Tuning a minibinder against a mycobacterial DUF3060 protein

A methionine lies among the strands of this binding site, offering a flexible, greasy side chain in a surface rich in glycines and small polar residues. It belongs to our target, a DUF3060 domain-containing protein from Mycobacterium.

Target sequence: MHWRTVAGSLATCVVTIAVTPAAPSPAAHAKNGDTHVIGEGIQQTLDCNDATLVVNGTRNYVNALGNCWAVTVMGSGNTIIADSVTHDITVYGYDETVFFHNGAPVLWDRGRELGMVNRLQQVPA

The starting binder, a helical design of 88 residues: QDYMDEFKIIIEPLPLTKNQKKILDERYEELVSILKNPKISQKDKESVFDSFSKIIGKIGQNPVSEKEFKKLMKKFAKKMKKVVKKVQ

This is the structural model for those sequences.
């Protein structure tokens, strides 16, 4: 179950914390660094740069450009639109939406195991 | 399938002490127990989960004092106890 975490953890994670509404989050990459968007109602466009995007909190909206190695979402009511995802999309929680245009990631809806509804779907660009 | 191992990775970047992260792990473990309890309504499960997610988001956007952190954890623990009590 956790092989993605082990493989992706070799790179140093750089914390992305939204401290001000106008400040872009610093990039964090698991292979080249991971990016974390953690907040309530953050709206952000960022480049995944072949790393893992982690979104946590409530009602965040993230437009993820480029290629994400992986997308992990925890919380409620978050929306992620990703250009491309390579390895996996993993969602914990409910009312999460992850749309991606390209790639063939493994989709792990951990919220569904607990009776929660999420949307993980490839969509046209 | 280990929600706790994955949770530790997800919260690692939060501006919290190791002790505060341990307390947060304990609250998450209690939350997962609620989510797996078939007697608890879906509405109550989602309400508790949303409350937890809001706390994580708040802490992620702005560091909180030790006093405020304890207040948030105590309030969340009370909410979870209330939900569990409904189905005793």
């Amino acid at each position: 179950m956790h092989w993605r975490t082990v493989a992706g953890s070799l790179a140093t994670c750089v914390v992305t914390i939204a401290v001000t509404p106008a400040a872009p989050s610093p990039a964090a990459h698991a292979k080249n660094g991971d990016t974390h968007v953690i907040g309530e109602g953050i709206q952000q466009t960022l480049d995944c740069n072949d790393a893992t995007l982690v979104v946590n909190g409530t009602r965040n909206y993230v437009n993820a450009l480029g290629n994400c190695w992986a997308v992990t979402v925890m919380g409620s009511g978050n929306t992620i639109i990703a250009d491309s995802v390579t390895h996996d999309i993993t969602v914990y929680g409910y009312d999460e939406t992850v749309f991606f245009h390209n790639g063939a990631p493994v989709l792990w809806d951990r919220g569904r195991e607990l009776g929660m509804v999420n949307r993980l779907q490839q969509v046209p660009a | 399938q280990d929600y706790m191992d994955e949770f530790k990775i997800i919260i690692e970047p939060l501006p919290l002490t190791k002790n505060q992260k341990k307390i947060l792990d304990e609250r998450y473990e209690e939350l997962v127990s609620i989510l797996k309890n078939p007697k608890i309504s879906q509405k109550d499960k989602e309400s508790v989960f949303d409350s937890f997610s809001k706390i994580i988001g708040k802490i992620g956007q702005n560091p909180v004092s030790e006093k405020e952190f304890k207040k948030l954890m105590k309030k969340f623990a009370k909410k979870m106890k209330k939900v569990v009590k409904k189905v005793q």

All structures and binding outcomes here are computed predictions, not measurements. Each round mutates the incumbent, the best binder so far, and only improvements carry forward.

Round 1. Binder Glu6 packs against and hydrogen-bonds to target Tyr92, and forms a salt bridge with target Arg110. Does p.Glu6Tyr reduce affinity? Result: No, predicted affinity seems steady. The tyrosine trades those contacts for packing against target Met74, which may offset the loss.

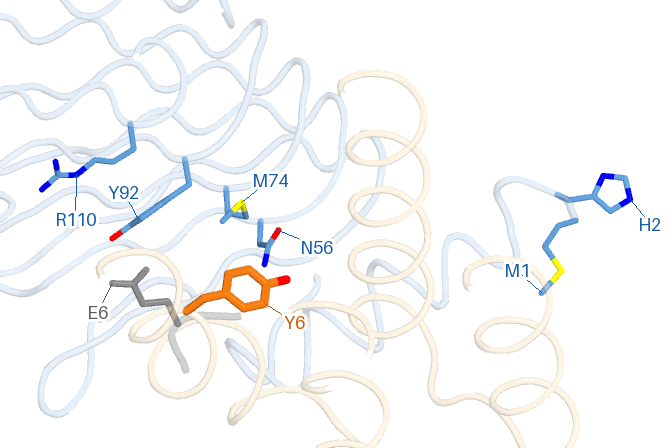
The p.Glu6Tyr site, with the old side chain gray, the new one orange, and target residues including Met74, Tyr92 and Arg110 blue. These views use one predicted model apiece and draw its polar contacts as dashes; some don't hold up in repeat predictions, and the text doesn't count them.

Round 2. Binder Gln61 rests against target Gly39 and Ile42 and hydrogen-bonds to the backbone of target Glu40. Could p.Gln61Lys weaken the interaction? Result: Yes, it is predicted to. Lysine lies against Gly39 and Glu40 but loses the hydrogen bond and the Ile42 contact, suggesting that glutamine's amide fits better.

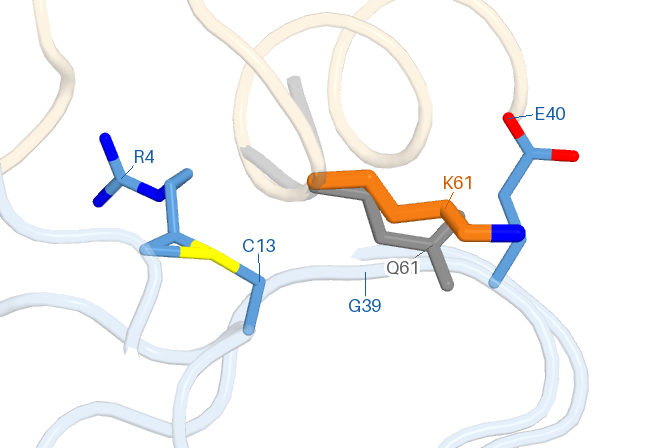
The p.Gln61Lys site by target Gly39 and Glu40, with the old binder overlaid on the new pose.

Round 3. Binder Leu14, in a loop, leans on target Ile38. Does p.Leu14Ile improve binding, or is it a liability? Result: Neither; it is modelled as neutral. Isoleucine keeps the contact, and its similar size and hydrophobicity probably let it do the same job.

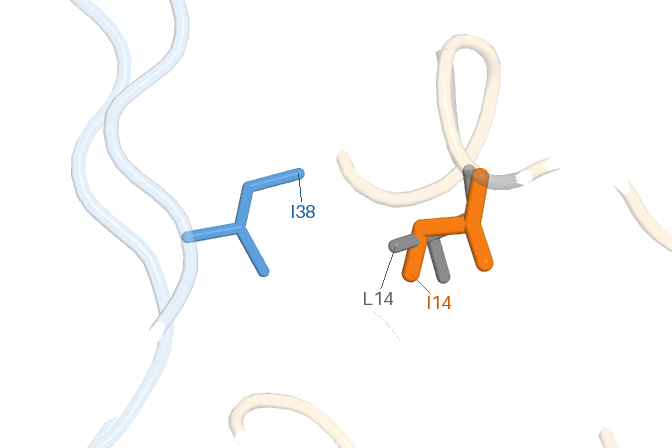
The p.Leu14Ile site beside target Ile38.

Round 4. Binder Glu6 engages target Tyr92 and Arg110, while binder Ser53 sits on target Gly75. True or false: p.Glu6Leu + p.Ser53Ile strengthens binding? Result: False; predicted binding gets weaker. The leucine finds no lasting partner, the isoleucine covers target Gly57, Met74 and Gly75, and the binder shifts. Extra bulk against the glycines may displace it, though either mutation could be responsible.

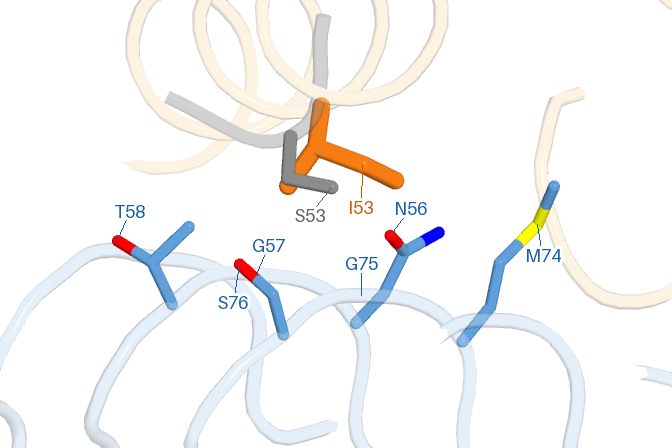
The p.Ser53Ile site with target Gly57, Met74 and Gly75.

Round 5. Binder Ile9 grazes target His36, and binder Gly57 skims the target's Ile38, Gly39, Glu40 and Gly57. Up, down, or flat: binding after p.Ile9Lys + p.Gly57Ala? Result: Sharply down, in the prediction. Both new side chains make only faint contact. Binder Asp50 loses its salt bridge to target Arg59, and binder Gln61 its backbone bond to target Glu40. The added charge or the added methyl could be unsettling the fit.

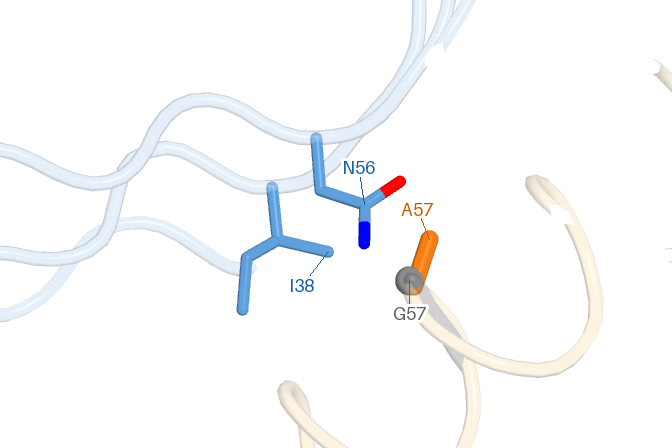
The binder's p.Gly57Ala site by target Ile38 and Asn56, with the old binder overlaid on the new pose.

Round 6. Binder Gln1 has no stable partner, while binder Glu6 meets target Tyr92 and Arg110. Does p.Gln1Met + p.Glu6Arg reduce affinity? Result: No, computed affinity seems steady. Arginine still lies against Tyr92 and hydrogen-bonds to target Thr72. Tolerance of this charge reversal suggests the original salt bridge is dispensable.

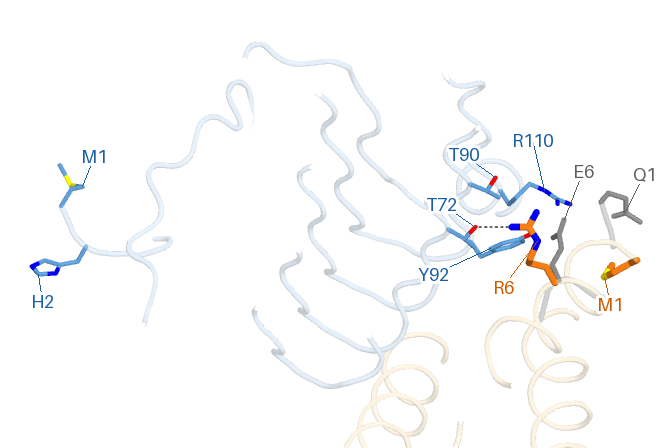
The p.Gln1Met + p.Glu6Arg sites with target Thr72, Tyr92 and Arg110.

Round 7. Binder Gln1, at the tip of the chain, holds no steady contact. Could p.Gln1Arg weaken the interaction? Result: Unlikely; it is expected to stay similar. The arginine only brushes target Arg110, probably too lightly to matter.

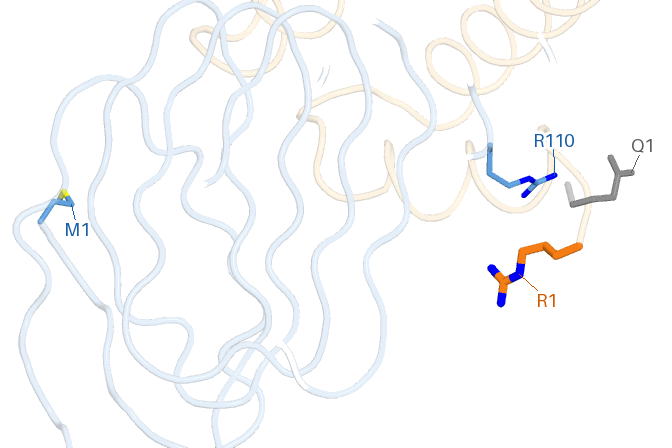
The p.Gln1Arg site near target Arg110.

Round 8. Binder Leu14 rests on target Ile38. Does p.Leu14Asn improve binding, or is it a liability? Result: It's a major predicted liability. Asparagine loses hold of the target, the pose moves, and binder Tyr28 leaves target Met74. A small polar amide is probably a poor partner for isoleucine's hydrocarbon.

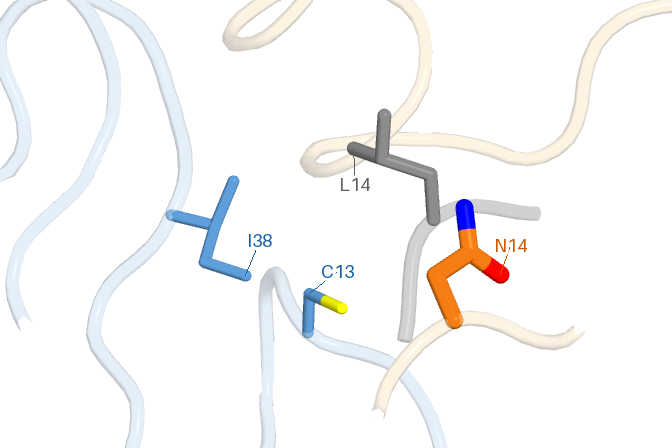
The p.Leu14Asn site with target Ile38.

Round 9. Binder Gln61 contacts target Gly39, Ile42 and the Glu40 backbone. True or false: p.Gln61Tyr strengthens binding? Result: False; modelled binding gets weaker. Tyrosine gives up those contacts and merely grazes target Pro26 and Ile38. Its rigid ring apparently cannot settle where the amide does.

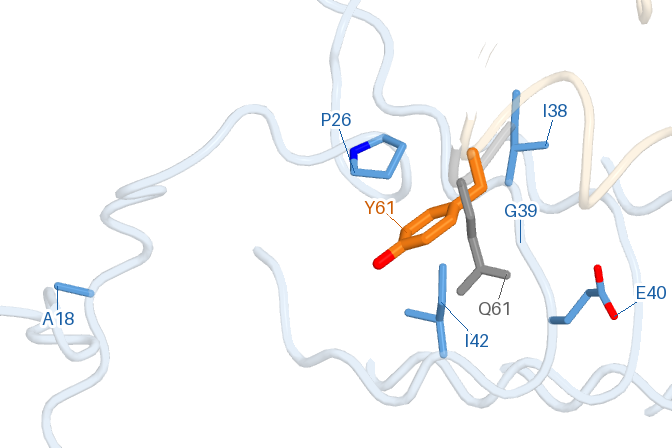
The p.Gln61Tyr site with target Pro26, Ile38, Glu40 and Ile42.

Round 10. Binder Pro13, at the end of the first helix, lies against target His36. Up, down, or flat: binding after p.Pro13Gln? Result: Up, by prediction, making this the incumbent. Glutamine hardly touches His36, so the local contact doesn't explain the gain. Elsewhere, binder Tyr3 swaps a hydrogen bond with target Glu113 for bonds to the target backbone at Gly93, Arg110 and Gly111. Removing proline's constraint may let the helix reseat.

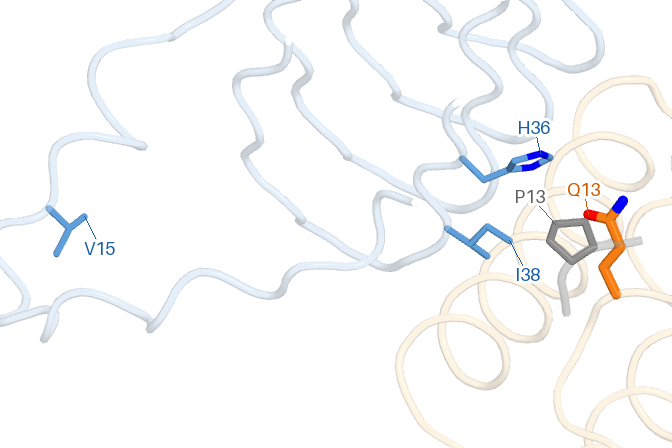
The p.Pro13Gln site with target His36 and Ile38.

Round 11. Binder Phe7 meets target Met74, and binder Lys54 lies against target Glu40 and Thr58, near the positive Arg59. Does p.Phe7Val + p.Lys54Arg reduce affinity? Result: Yes, predicted affinity decreases. Valine scarcely reaches Met74, while arginine loses Glu40 and stays close to the like charge. Lost packing at either position could explain the drop.

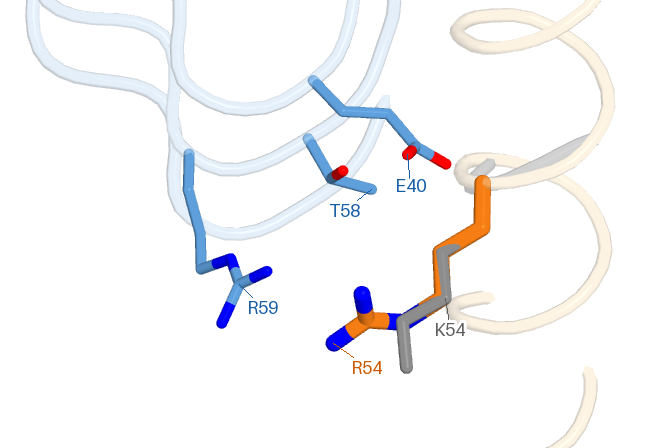
The p.Lys54Arg site by target Glu40, Thr58 and Arg59, with the old binder overlaid on the new pose.

Round 12. Binder Gln61 still touches target Gly39 and Ile42 and bonds to the Glu40 backbone. Could p.Gln61Thr weaken the interaction? Result: Yes, the predicted weakening is large. The shorter threonine keeps the hydrogen bond but loses the packing, so the bond alone seems insufficient. Lysine, tyrosine and threonine all lose Ile42, suggesting that contact matters.

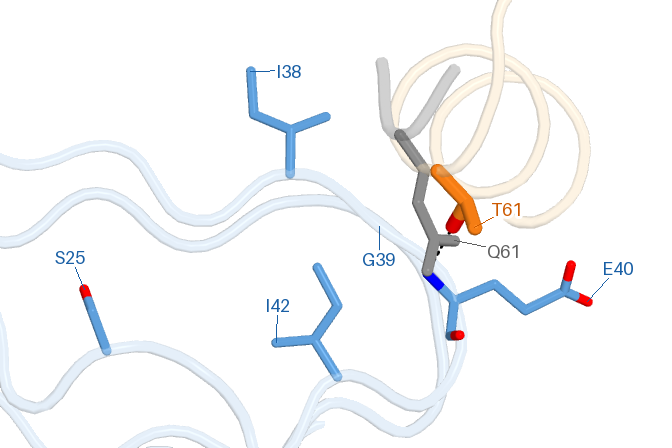
The p.Gln61Thr site with target Gly39, Glu40 and Ile42.

Round 13. Binder Gly60, in the third helix, lightly touches target Ile38. Does p.Gly60Asn improve binding, or is it a liability? Result: It's a severe liability in the model. Asparagine packs against Ile38 and hydrogen-bonds to its backbone, but binder Tyr3 loses its bonds to target Arg110 and Gly111. A side chain here may act as a wedge, gaining local contacts at the expense of distant ones.

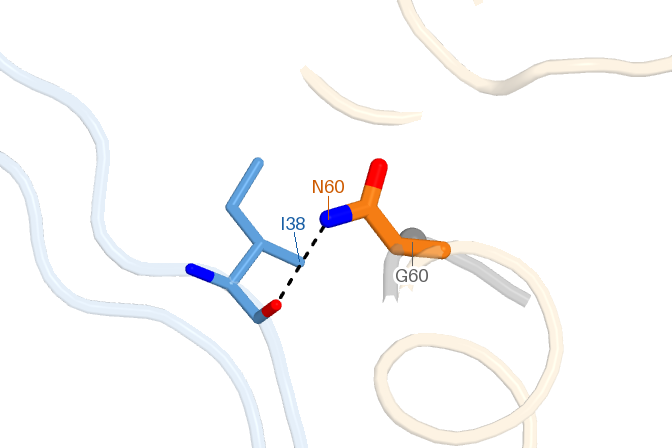
The p.Gly60Asn site beside target Ile38.

Round 14. Binder Glu6 now lies against target Met74 and Tyr92, without its salt bridge. True or false: p.Glu6Gln strengthens binding? Result: True, predicted binding improves, and the mutation joins the incumbent. Glutamine keeps both contacts, and binder Gln13 settles onto target His36. An amide may be cheaper to bury here than an unpaired carboxylate.

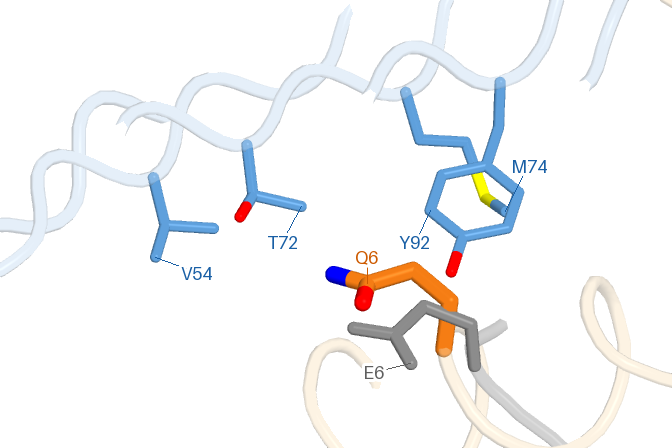
The p.Glu6Gln site with target Met74 and Tyr92.

Round 15. Binder Leu14 still leans on target Ile38. Up, down, or flat: binding after p.Leu14Glu? Result: Far down, as computed. Glutamate keeps the contact, but binder Tyr3 loses its backbone bonds to target Gly93 and Arg110. Together with the isoleucine and asparagine results, this suggests the position needs a hydrophobic side chain.

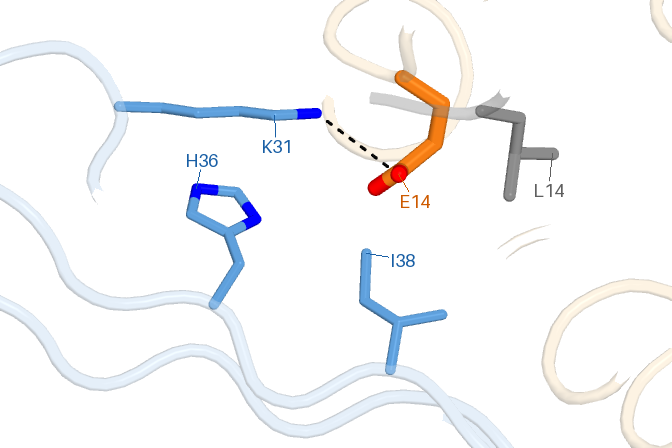
The p.Leu14Glu site with target Lys31, His36 and Ile38.

Round 16. Binder Ile10 presses on target Asn56 and Met74, while binder Ile56 grazes target Ile38 and Asn56. Does p.Ile10Val + p.Ile56Val reduce affinity? Result: No, predicted affinity increases, and both mutations carry forward. Binder Val10 keeps only Asn56, and binder Val56 retains the same light touches. The contacts don't explain the gain, and neither mutation is tested alone.

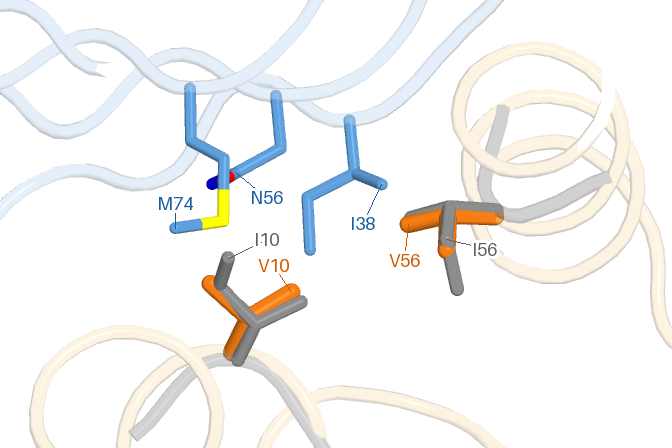
The p.Ile10Val + p.Ile56Val sites with target Ile38, Asn56 and Met74.

Round 17. The backbone of binder Gln1 now hydrogen-bonds to target Tyr92 and Arg110. Binder Gln42 bonds to the target backbone at Leu114 and Gly115, resting on the latter. Could p.Gln1Met + p.Gln42Leu weaken the interaction? Result: Unlikely; the pair is expected to strengthen it, and both are kept. The new methionine retains the backbone bond to Tyr92, while the leucine nestles against target Gly115 and Met116. Hydrophobic packing may suit that loop, but neither mutation can take sole credit.

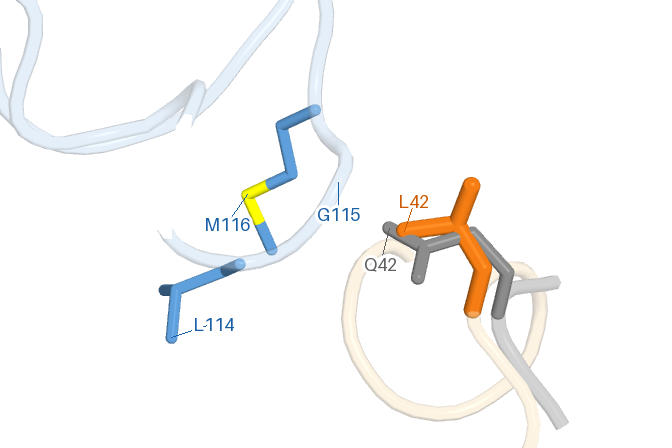
The p.Gln42Leu site with target Leu114, Gly115 and Met116.

The best design overall carries p.Gln1Met + p.Glu6Gln + p.Ile10Val + p.Pro13Gln + p.Gln42Leu + p.Ile56Val. It is predicted to bind far better than the start, with a confidently modelled interface.

Final sequence: MDYMDQFKIVIEQLPLTKNQKKILDERYEELVSILKNPKISLKDKESVFDSFSKIVGKIGQNPVSEKEFKKLMKKFAKKMKKVVKKVQ

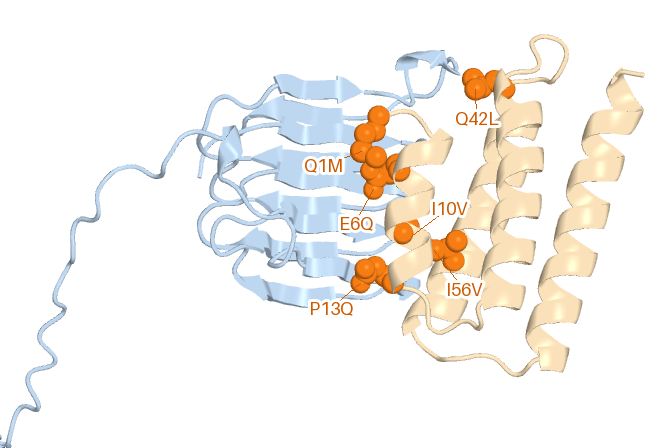
The final complex, with the target pale blue, the binder pale orange, and side chains that differ from the start as orange spheres.

So what does this target want? The predictions favor a hydrophobic side chain, leucine or isoleucine, at binder position 14 against target Ile38. At position 61 they favor glutamine, which both bonds to the target's Glu40 backbone and reaches its Ile42. Along the first helix they favor Tyr3 bonded to the target backbone, neutral Gln6 against target Met74 and Tyr92, and glutamine over proline at 13.

Binder Phe49, Asp50 and Ser53 cover the target's Gly75, Ser76 and Tyr92 to Tyr94, though none is tested alone. Valines at binder positions 10 and 56 are favored as a pair, as are binder Met1 and Leu42.

The predictions argue against polar residues at binder position 14, replacing Gln61, and enlarging Gly60. Paired mutations also suggest caution about adding bulk at 53 or 57, or trimming Phe7. On this glycine-rich surface, a new contact seems worthwhile only if the rest of the binder can still sit comfortably.